# Reading a nanobody interface on a Puccinia CipC-like protein

The starting design is a nanobody that sits on the CipC-like antibiotic response protein from Puccinia, mainly through its CDR2 loop. All structures and outcomes here come from computer prediction, with nothing measured in a lab.

Target sequence: MGFFDHESEERKQYEDFNDFAPIREHKSKISHELISGAAAYEAAKSWEDHKKRNGEPEDHAKAKEIAAGIAGAFVDRMVETHGLDYIDREKAKREARERVESAIDSNGY

Starting nanobody: QVQLQESGGGLVQPGGSLRLSCAASGTIANIKYMGWYRQAPGKERELVASISRHGYRIYAESVEGRFTISRDNVKNTLYLQMNSLKPEDTAMYYCRDFDNNSWGQGTQVTVSS

Structure prediction before any mutation:
Amino acid sequence: MGFFDHESEERKQYEDFNDFAPIREHKSKISHELISGAAAYEAAKSWEDHKKRNGEPEDHAKAKEIAAGIAGAFVDRMVETHGLDYIDREKAKREARERVESAIDSNGY
Amino acid sequence: QVQLQESGGGLVQPGGSLRLSCAASGTIANIKYMGWYRQAPGKERELVASISRHGYRIYAESVEGRFTISRDNVKNTLYLQMNSLKPEDTAMYYCRDFDNNSWGQGTQVTVSS
């Protein structure tokens, strides 16, 4: 399954976000795009686990709804865990939801 | 152990350009983050720019739009292109490998009339 493979922007953004361990040392702000991509990646992985436990949802609209909810929750957690109060949280959530929803559309879930 | 050596500093007029290089003694391809710091007299060392192994770049607000960080994993070299230089950019510039917390010796940049 190549939902978000090694070449995807989301996989790279997830790795860059997690490898950015010294966030507290940086006075520069990280972009909301990095967070939204990392959250979309996490949401896709959580969505795959959800499918394994509960089976395929009845339709694509339900699949997208579940995955988008997960993406929003990951953005919140990332902002709160890392003290990223300067991030436009709602913009990051919207972008994360769009990215994971687009991936679901592209893969014919 | 990867050692870092900066070069390319010097005296330049306001509005001028300089390109700093940071040569590594070994491969940098697996180094997750590298960056440039600077320290002006009487100030604390501050981050100027950083770049991930995937090319994600972060800049200090004071240099955004004027400086560009890049890395060449073939030549094992980190670069900082500095355009539109201002007197407040005068500082000793240091290369950093975040993974190993390694620093170079620094290269002086002086922007003066």

Numbering runs sequentially along each chain. In CDR2, Ser52, Arg53, His54 and Tyr56 gather around the target's helical Glu15 and Asp16, while Ile58 rests on its Phe20. Lys32 and Tyr33 of CDR1 meet the target's Asp19, and framework Leu47 and CDR3 Phe98 touch its His26. Each step mutates the current lead, initially this design.

## S50R, S52A and Y56F

The binder's Ser50 grazes the target's Phe20 and His26, and Ser52 hydrogen-bonds to Asp16. Tyr56 packs against the target's Asp16 and Leu34 and bonds to its Ser31 backbone. Are these mutations predicted to hurt binding?

Yes, severely, so the lead stays. No reliable pose emerges. Crowding by arginine or the loss of two hydroxyls could be responsible.

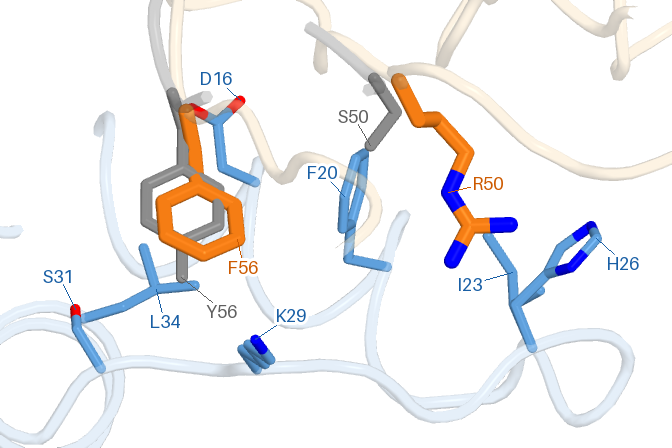
Y56F and S50R near the target's Asp16, Phe20, His26 and Ser31, with old side chains gray, new ones orange and target residues blue. In every panel, a dashed line is a polar contact in that particular model; the description keeps to bonds found in a majority of the models.

## S52V, Y56P and Y59L

The binder's Ser52 and Tyr56 both engage the target's Asp16, while Tyr59 has no steady partner. How would you characterise the predicted effect of mutating all three?

It is strongly unfavourable, and the lead stands. The model cannot place this variant confidently. Proline may distort CDR2, though its effect is not isolated.

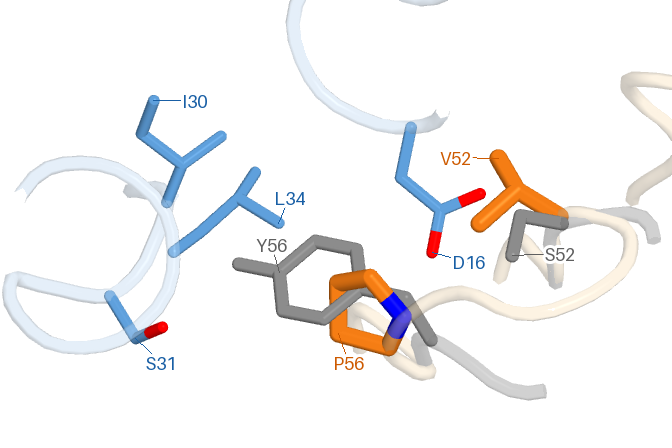
Y56P and S52V laid onto the earlier pose, near the target's Asp16, Ser31 and Leu34.

## Y33R, S52A and R96N

The binder's Tyr33 packs on the target's Asp19 and Phe20 and bonds to the Asp16 backbone. Ser52 bonds to that same aspartate, and Arg96 in CDR3 brushes the target's Glu25. Do these mutations give better predicted affinity?

Yes, and all three are carried forward. Arg33 bonds to the target's Asp19 backbone and extends its packing to Ile23, while Asn96 has no lasting contact. Ala52 packs on Asp16 and Phe20, and the binder's His54 and Gly55 gain backbone bonds to Asp16. The loop may settle closer, but credit is shared.

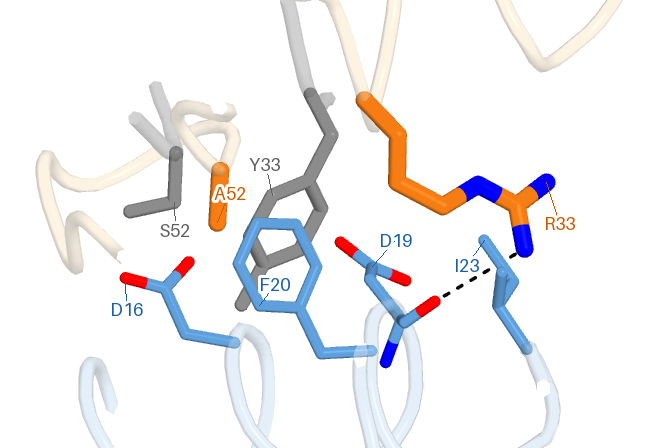
Y33R and S52A beside the target's Asp16, Asp19, Phe20 and Ile23.

## S50H beside Arg33

The binder's Ser50 now packs against and hydrogen-bonds to the target's His26. True or false: S50H should boost affinity.

False; predicted affinity goes down, and serine stays. His50 lies against the target's Phe20 and Ile23 without the His26 bond, and the binder's Lys32, Tyr37 and Phe98 lose contacts. In these surroundings, the ring seems to shift the interface.

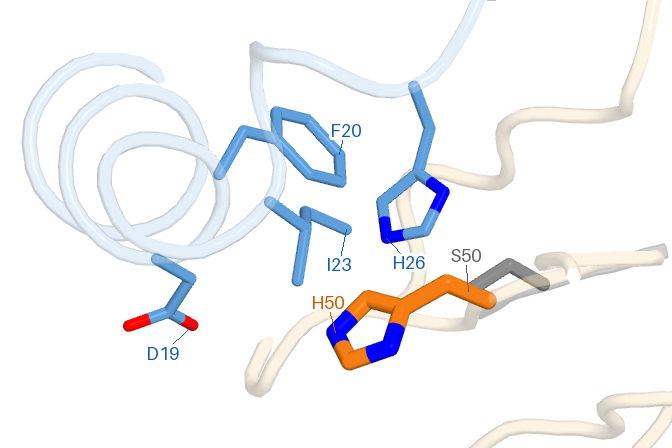
S50H among the target's Asp19, Phe20, Ile23 and His26.

## R53K

The binder's Arg53 forms a salt bridge with the target's Asp19. With R53K as the only difference, would predicted binding remain the same?

Yes, roughly, and the lead keeps arginine. Lys53 only skims the target's Asp16, suggesting that the bridge contributes little.

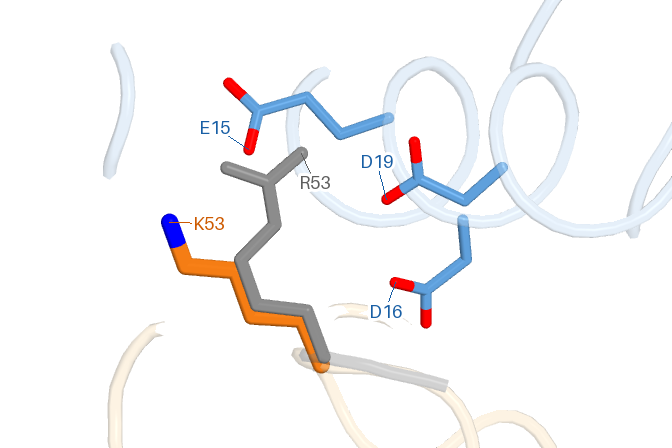
R53K near the target's Glu15, Asp16 and Asp19.

## Y59W

The backbone of the binder's Tyr59 now bonds to the target's Lys29. Is predicted binding impaired by Y59W?

No, it is about level, and the lead is unchanged. Trp59 makes only a glancing contact with Lys29, so neither that bond nor the extra bulk appears decisive.

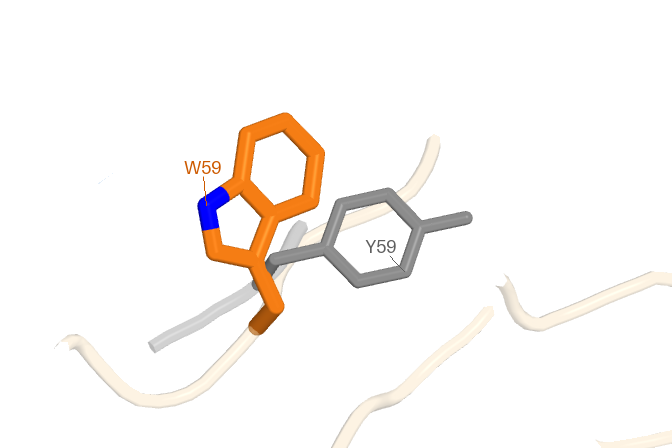
Y59W, with no target residue close enough to be drawn.

## S50D, I51L and Y56L

The binder's Ser50 bonds to the target's His26, and Ile51 grazes Phe20. Tyr56 covers the target's Asp16, Phe20 and Leu34 and bonds to the backbones of Lys29 and Ser31. Should these mutations hurt binding?

Yes, predicted binding falls sharply, and they are dropped. Asp50 keeps the His26 bond and Leu51 changes little. Leu56 still packs but cannot bond to Lys29 and Ser31, a plausible though unisolated cause.

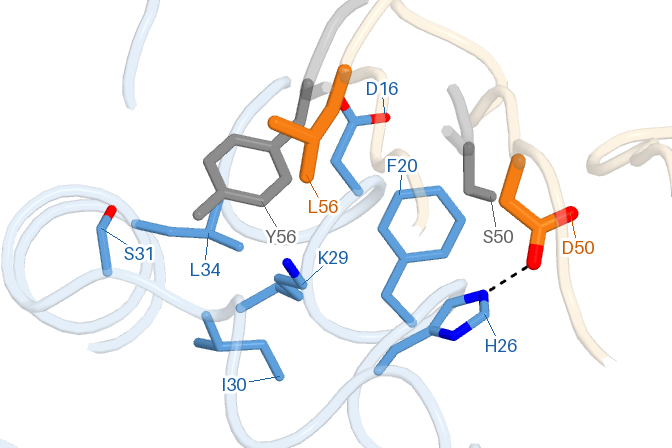
Y56L and S50D near the target's Phe20, His26, Lys29, Ser31 and Leu34.

## R33I and Y59H

The binder's Arg33 lies along the target's Asp19, Phe20 and Ile23, bonding to the Asp19 backbone, and Tyr59 makes its backbone bond to Lys29. What effect on binding is expected?

A favourable one, making this the current lead. Ile33 gives up the hydrogen bond but extends its packing to the target's His26, and His59 keeps the Lys29 bond. A compact hydrocarbon plausibly suits Phe20 and Ile23, although either mutation could be responsible.

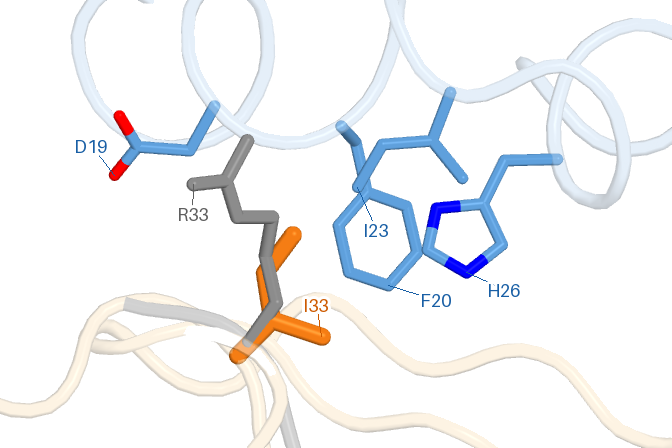
R33I beside the target's Asp19, Phe20, Ile23 and His26.

## Y56V

The binder's Tyr56 spans the target's Asp16, Phe20, Ser31 and Leu34, bonding to the Lys29 and Ser31 backbones. Does Y56V give better predicted affinity?

No, poorer, so tyrosine stays. Val56 keeps its backbone bond to Asp16 and much of the packing but loses Lys29 and Ser31. Reaching that target loop probably takes tyrosine's length and hydroxyl.

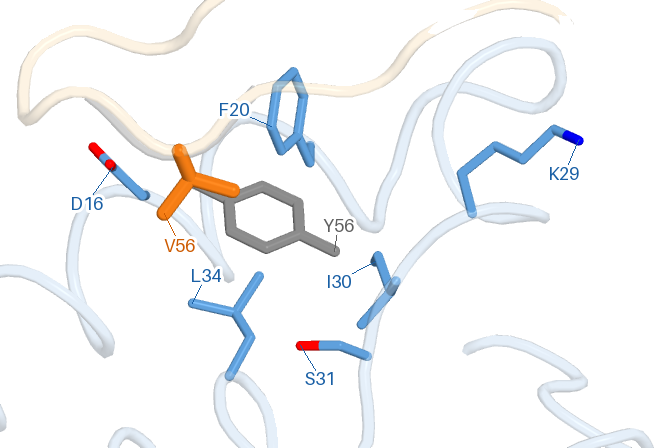
Y56V near the target's Asp16, Phe20, Lys29, Ser31 and Leu34.

## S50H beside Ile33

The binder's Ser50 still packs on and bonds to the target's His26. True or false: S50H should boost this lead's affinity.

True, predicted affinity goes up, and His50 is kept. This time it holds the His26 bond while adding packing on the target's Phe20, and the binder's Ile33 withdraws from Asp19 and His26. Replacing Arg33 may have made room for the ring, though position 59 also differs from the earlier attempt.

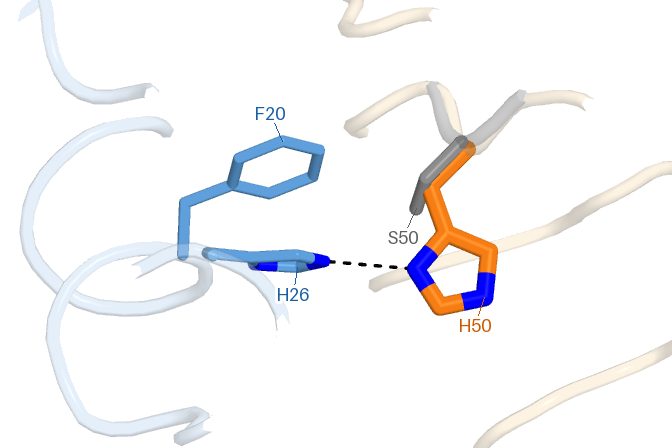
S50H with the target's Phe20 and His26.

## A52L and H59Q

The binder's Ala52 nestles against the target's Asp16 and Phe20, and the His59 backbone bonds to Lys29. If only these residues changed, would predicted binding remain the same?

No, it would decrease greatly, so the lead holds. Leu52 keeps both partners, but Gln59 loses Lys29. The binder's Ile33 and His50 both leave the target's Phe20, and His50 loses its His26 bond. Leucine may wedge the surfaces apart, though glutamine could contribute.

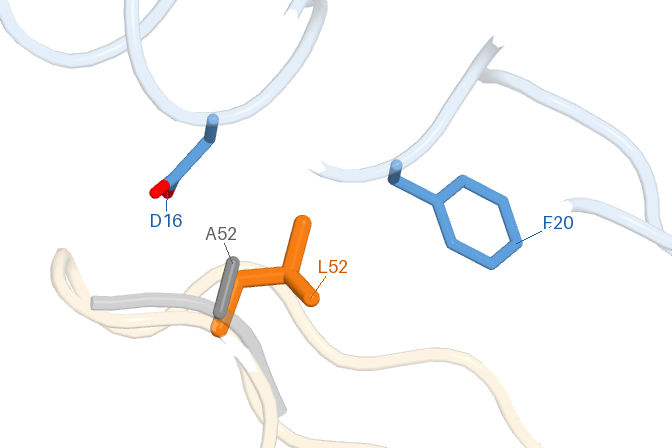
A52L against the target's Asp16 and Phe20.

## I33F, H54D and Y56T

The binder's Ile33 packs on the target's Phe20 and Ile23. His54 touches Lys12 and bonds to Glu15 and Asp16, while Tyr56 stretches from Asp16 to the Ser31 loop. Is predicted binding impaired by these mutations?

Yes, badly, and none is kept. No trustworthy pose is found. Asp54 would bring negative charge to an acidic patch, and Thr56 would shorten the binder's reach, but the causes cannot be separated.

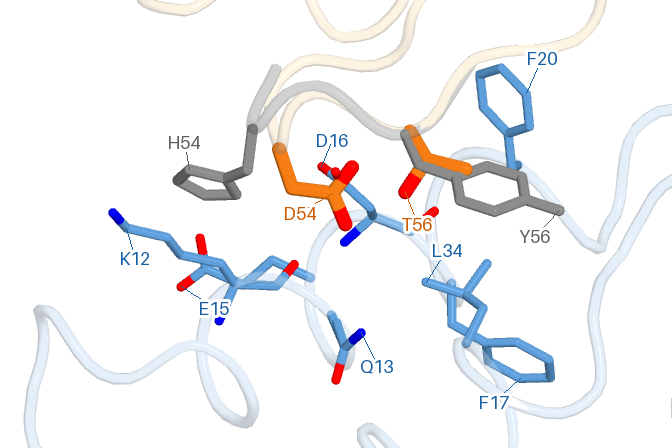
Y56T and H54D laid onto the earlier pose, near the target's Lys12, Glu15, Asp16 and Leu34.

## I33Y, H50S and A52S

The binder's Ile33, His50 and Ala52 all pack on the target's Phe20, also touching Ile23, His26 and Asp16 respectively. Is restoring the starting residues predicted to hurt binding?

Yes, greatly, and the lead remains. Tyr33 packs broadly, Ser50 bonds to the target's His26, and Ser52 bonds to Asp16. However, the binder's Gly55 and Tyr56 lose their backbone bonds to Asp16. Serine may compete with the loop for that aspartate, although this step cannot single it out.

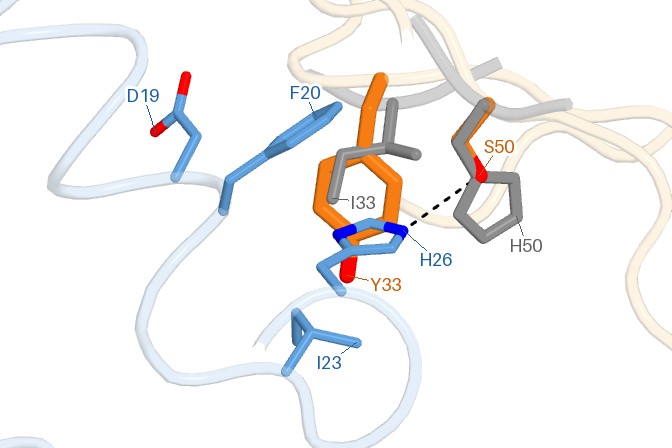
I33Y and H50S near the target's Asp19, Phe20, Ile23 and His26.

## K32T and Y56R

The binder's Lys32 rests on the target's Asp19, and Tyr56 contacts a largely nonpolar patch including Phe20, Ile30 and Leu34. How would you characterise the predicted effect?

It is very unfavourable, leaving the lead in place. The pose becomes uncertain. Arginine's charge may suit that patch poorly, and losing lysine beside an aspartate could add to the cost.

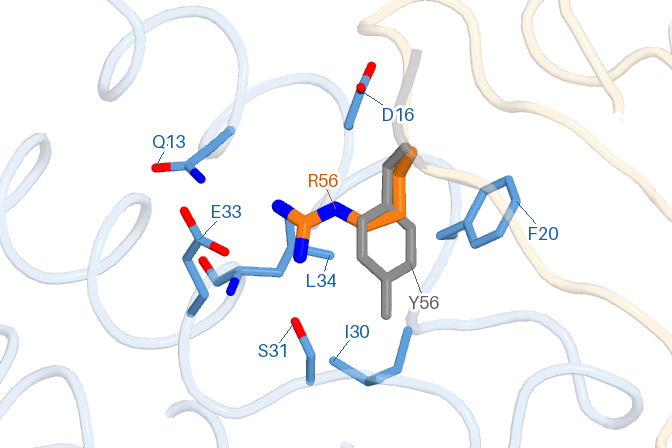
Y56R laid onto the earlier pose, near the target's Asp16, Phe20, Ile30 and Leu34.

## Y56G, I58L and H59F

The binder's Tyr56 links the target's Asp16 to its Ser31 loop, Ile58 packs on Phe20, His26 and Lys29, and His59 bonds to Lys29. Do these mutations give better predicted affinity?

No, much poorer, and they are discarded. Gly56 retains only its backbone bond to the target's Asp16. Leu58 packs on Phe20 and Ile30, and Phe59 merely brushes Lys29. The missing tyrosine is the likeliest cause, though the other changes may matter.

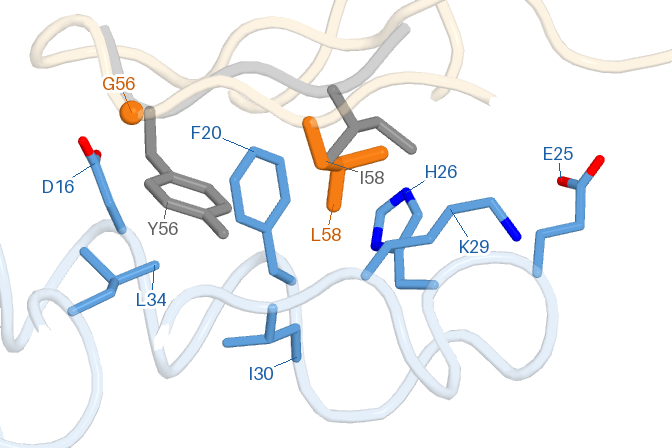
Y56G and I58L near the target's Asp16, Phe20, His26, Ile30 and Leu34.

## H50L

The binder's His50 packs on the target's Phe20 and His26 and bonds to the latter. True or false: H50L should boost affinity.

False; predicted affinity drops, and histidine stays. Leu50 touches the target's Phe20 and Glu25 but loses His26, suggesting that nonpolar packing alone cannot replace the hydrogen bond.

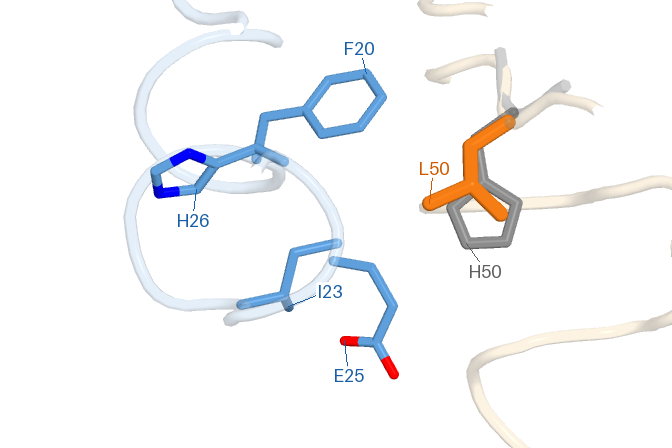
H50L among the target's Phe20, Ile23, Glu25 and His26.

## What this target wants from a binder

The best design carries Y33I, S50H, S52A, Y59H and R96N. Its modelled interface is confident, and its predicted binding is far better than the starting design's.

Final nanobody: QVQLQESGGGLVQPGGSLRLSCAASGTIANIKIMGWYRQAPGKERELVAHIARHGYRIHAESVEGRFTISRDNVKNTLYLQMNSLKPEDTAMYYCNDFDNNSWGQGTQVTVSS

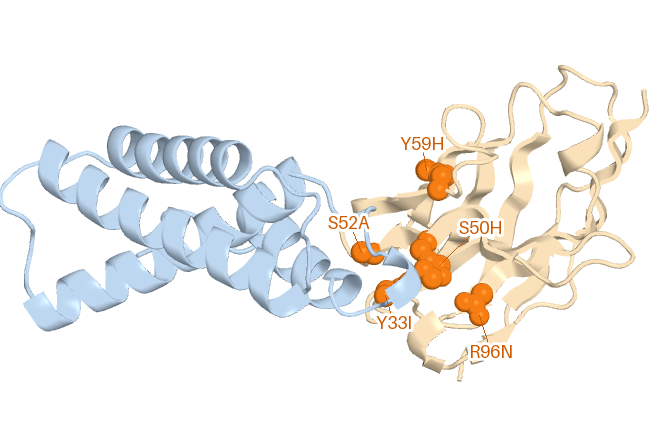
The whole final complex, with the target pale blue, the binder pale orange and side chains that differ from the start as orange spheres.

The predictions favour surrounding the target's Phe20 with compact nonpolar side chains: the binder's Ile33, Ala52 and Ile58. A small residue at 52 appears to let the backbone of binder residues 54 to 56 bond to the target's Asp16, with His54 also engaging Glu15.

They favour tyrosine at binder position 56, where the ring packs and the hydroxyl can reach the target's Lys29 and Ser31 backbones. Every variant replacing it fares worse, though only valine is tested alone. At 50, they favour a histidine that both packs on Phe20 and bonds to His26, a benefit seen with Ile33 and His59 in place.

Binder positions 53 and 59 look more tolerant. The predictions argue against shortening residue 56 or putting leucine at 50 and, more tentatively, against bulk at 52 or negative charge at 54.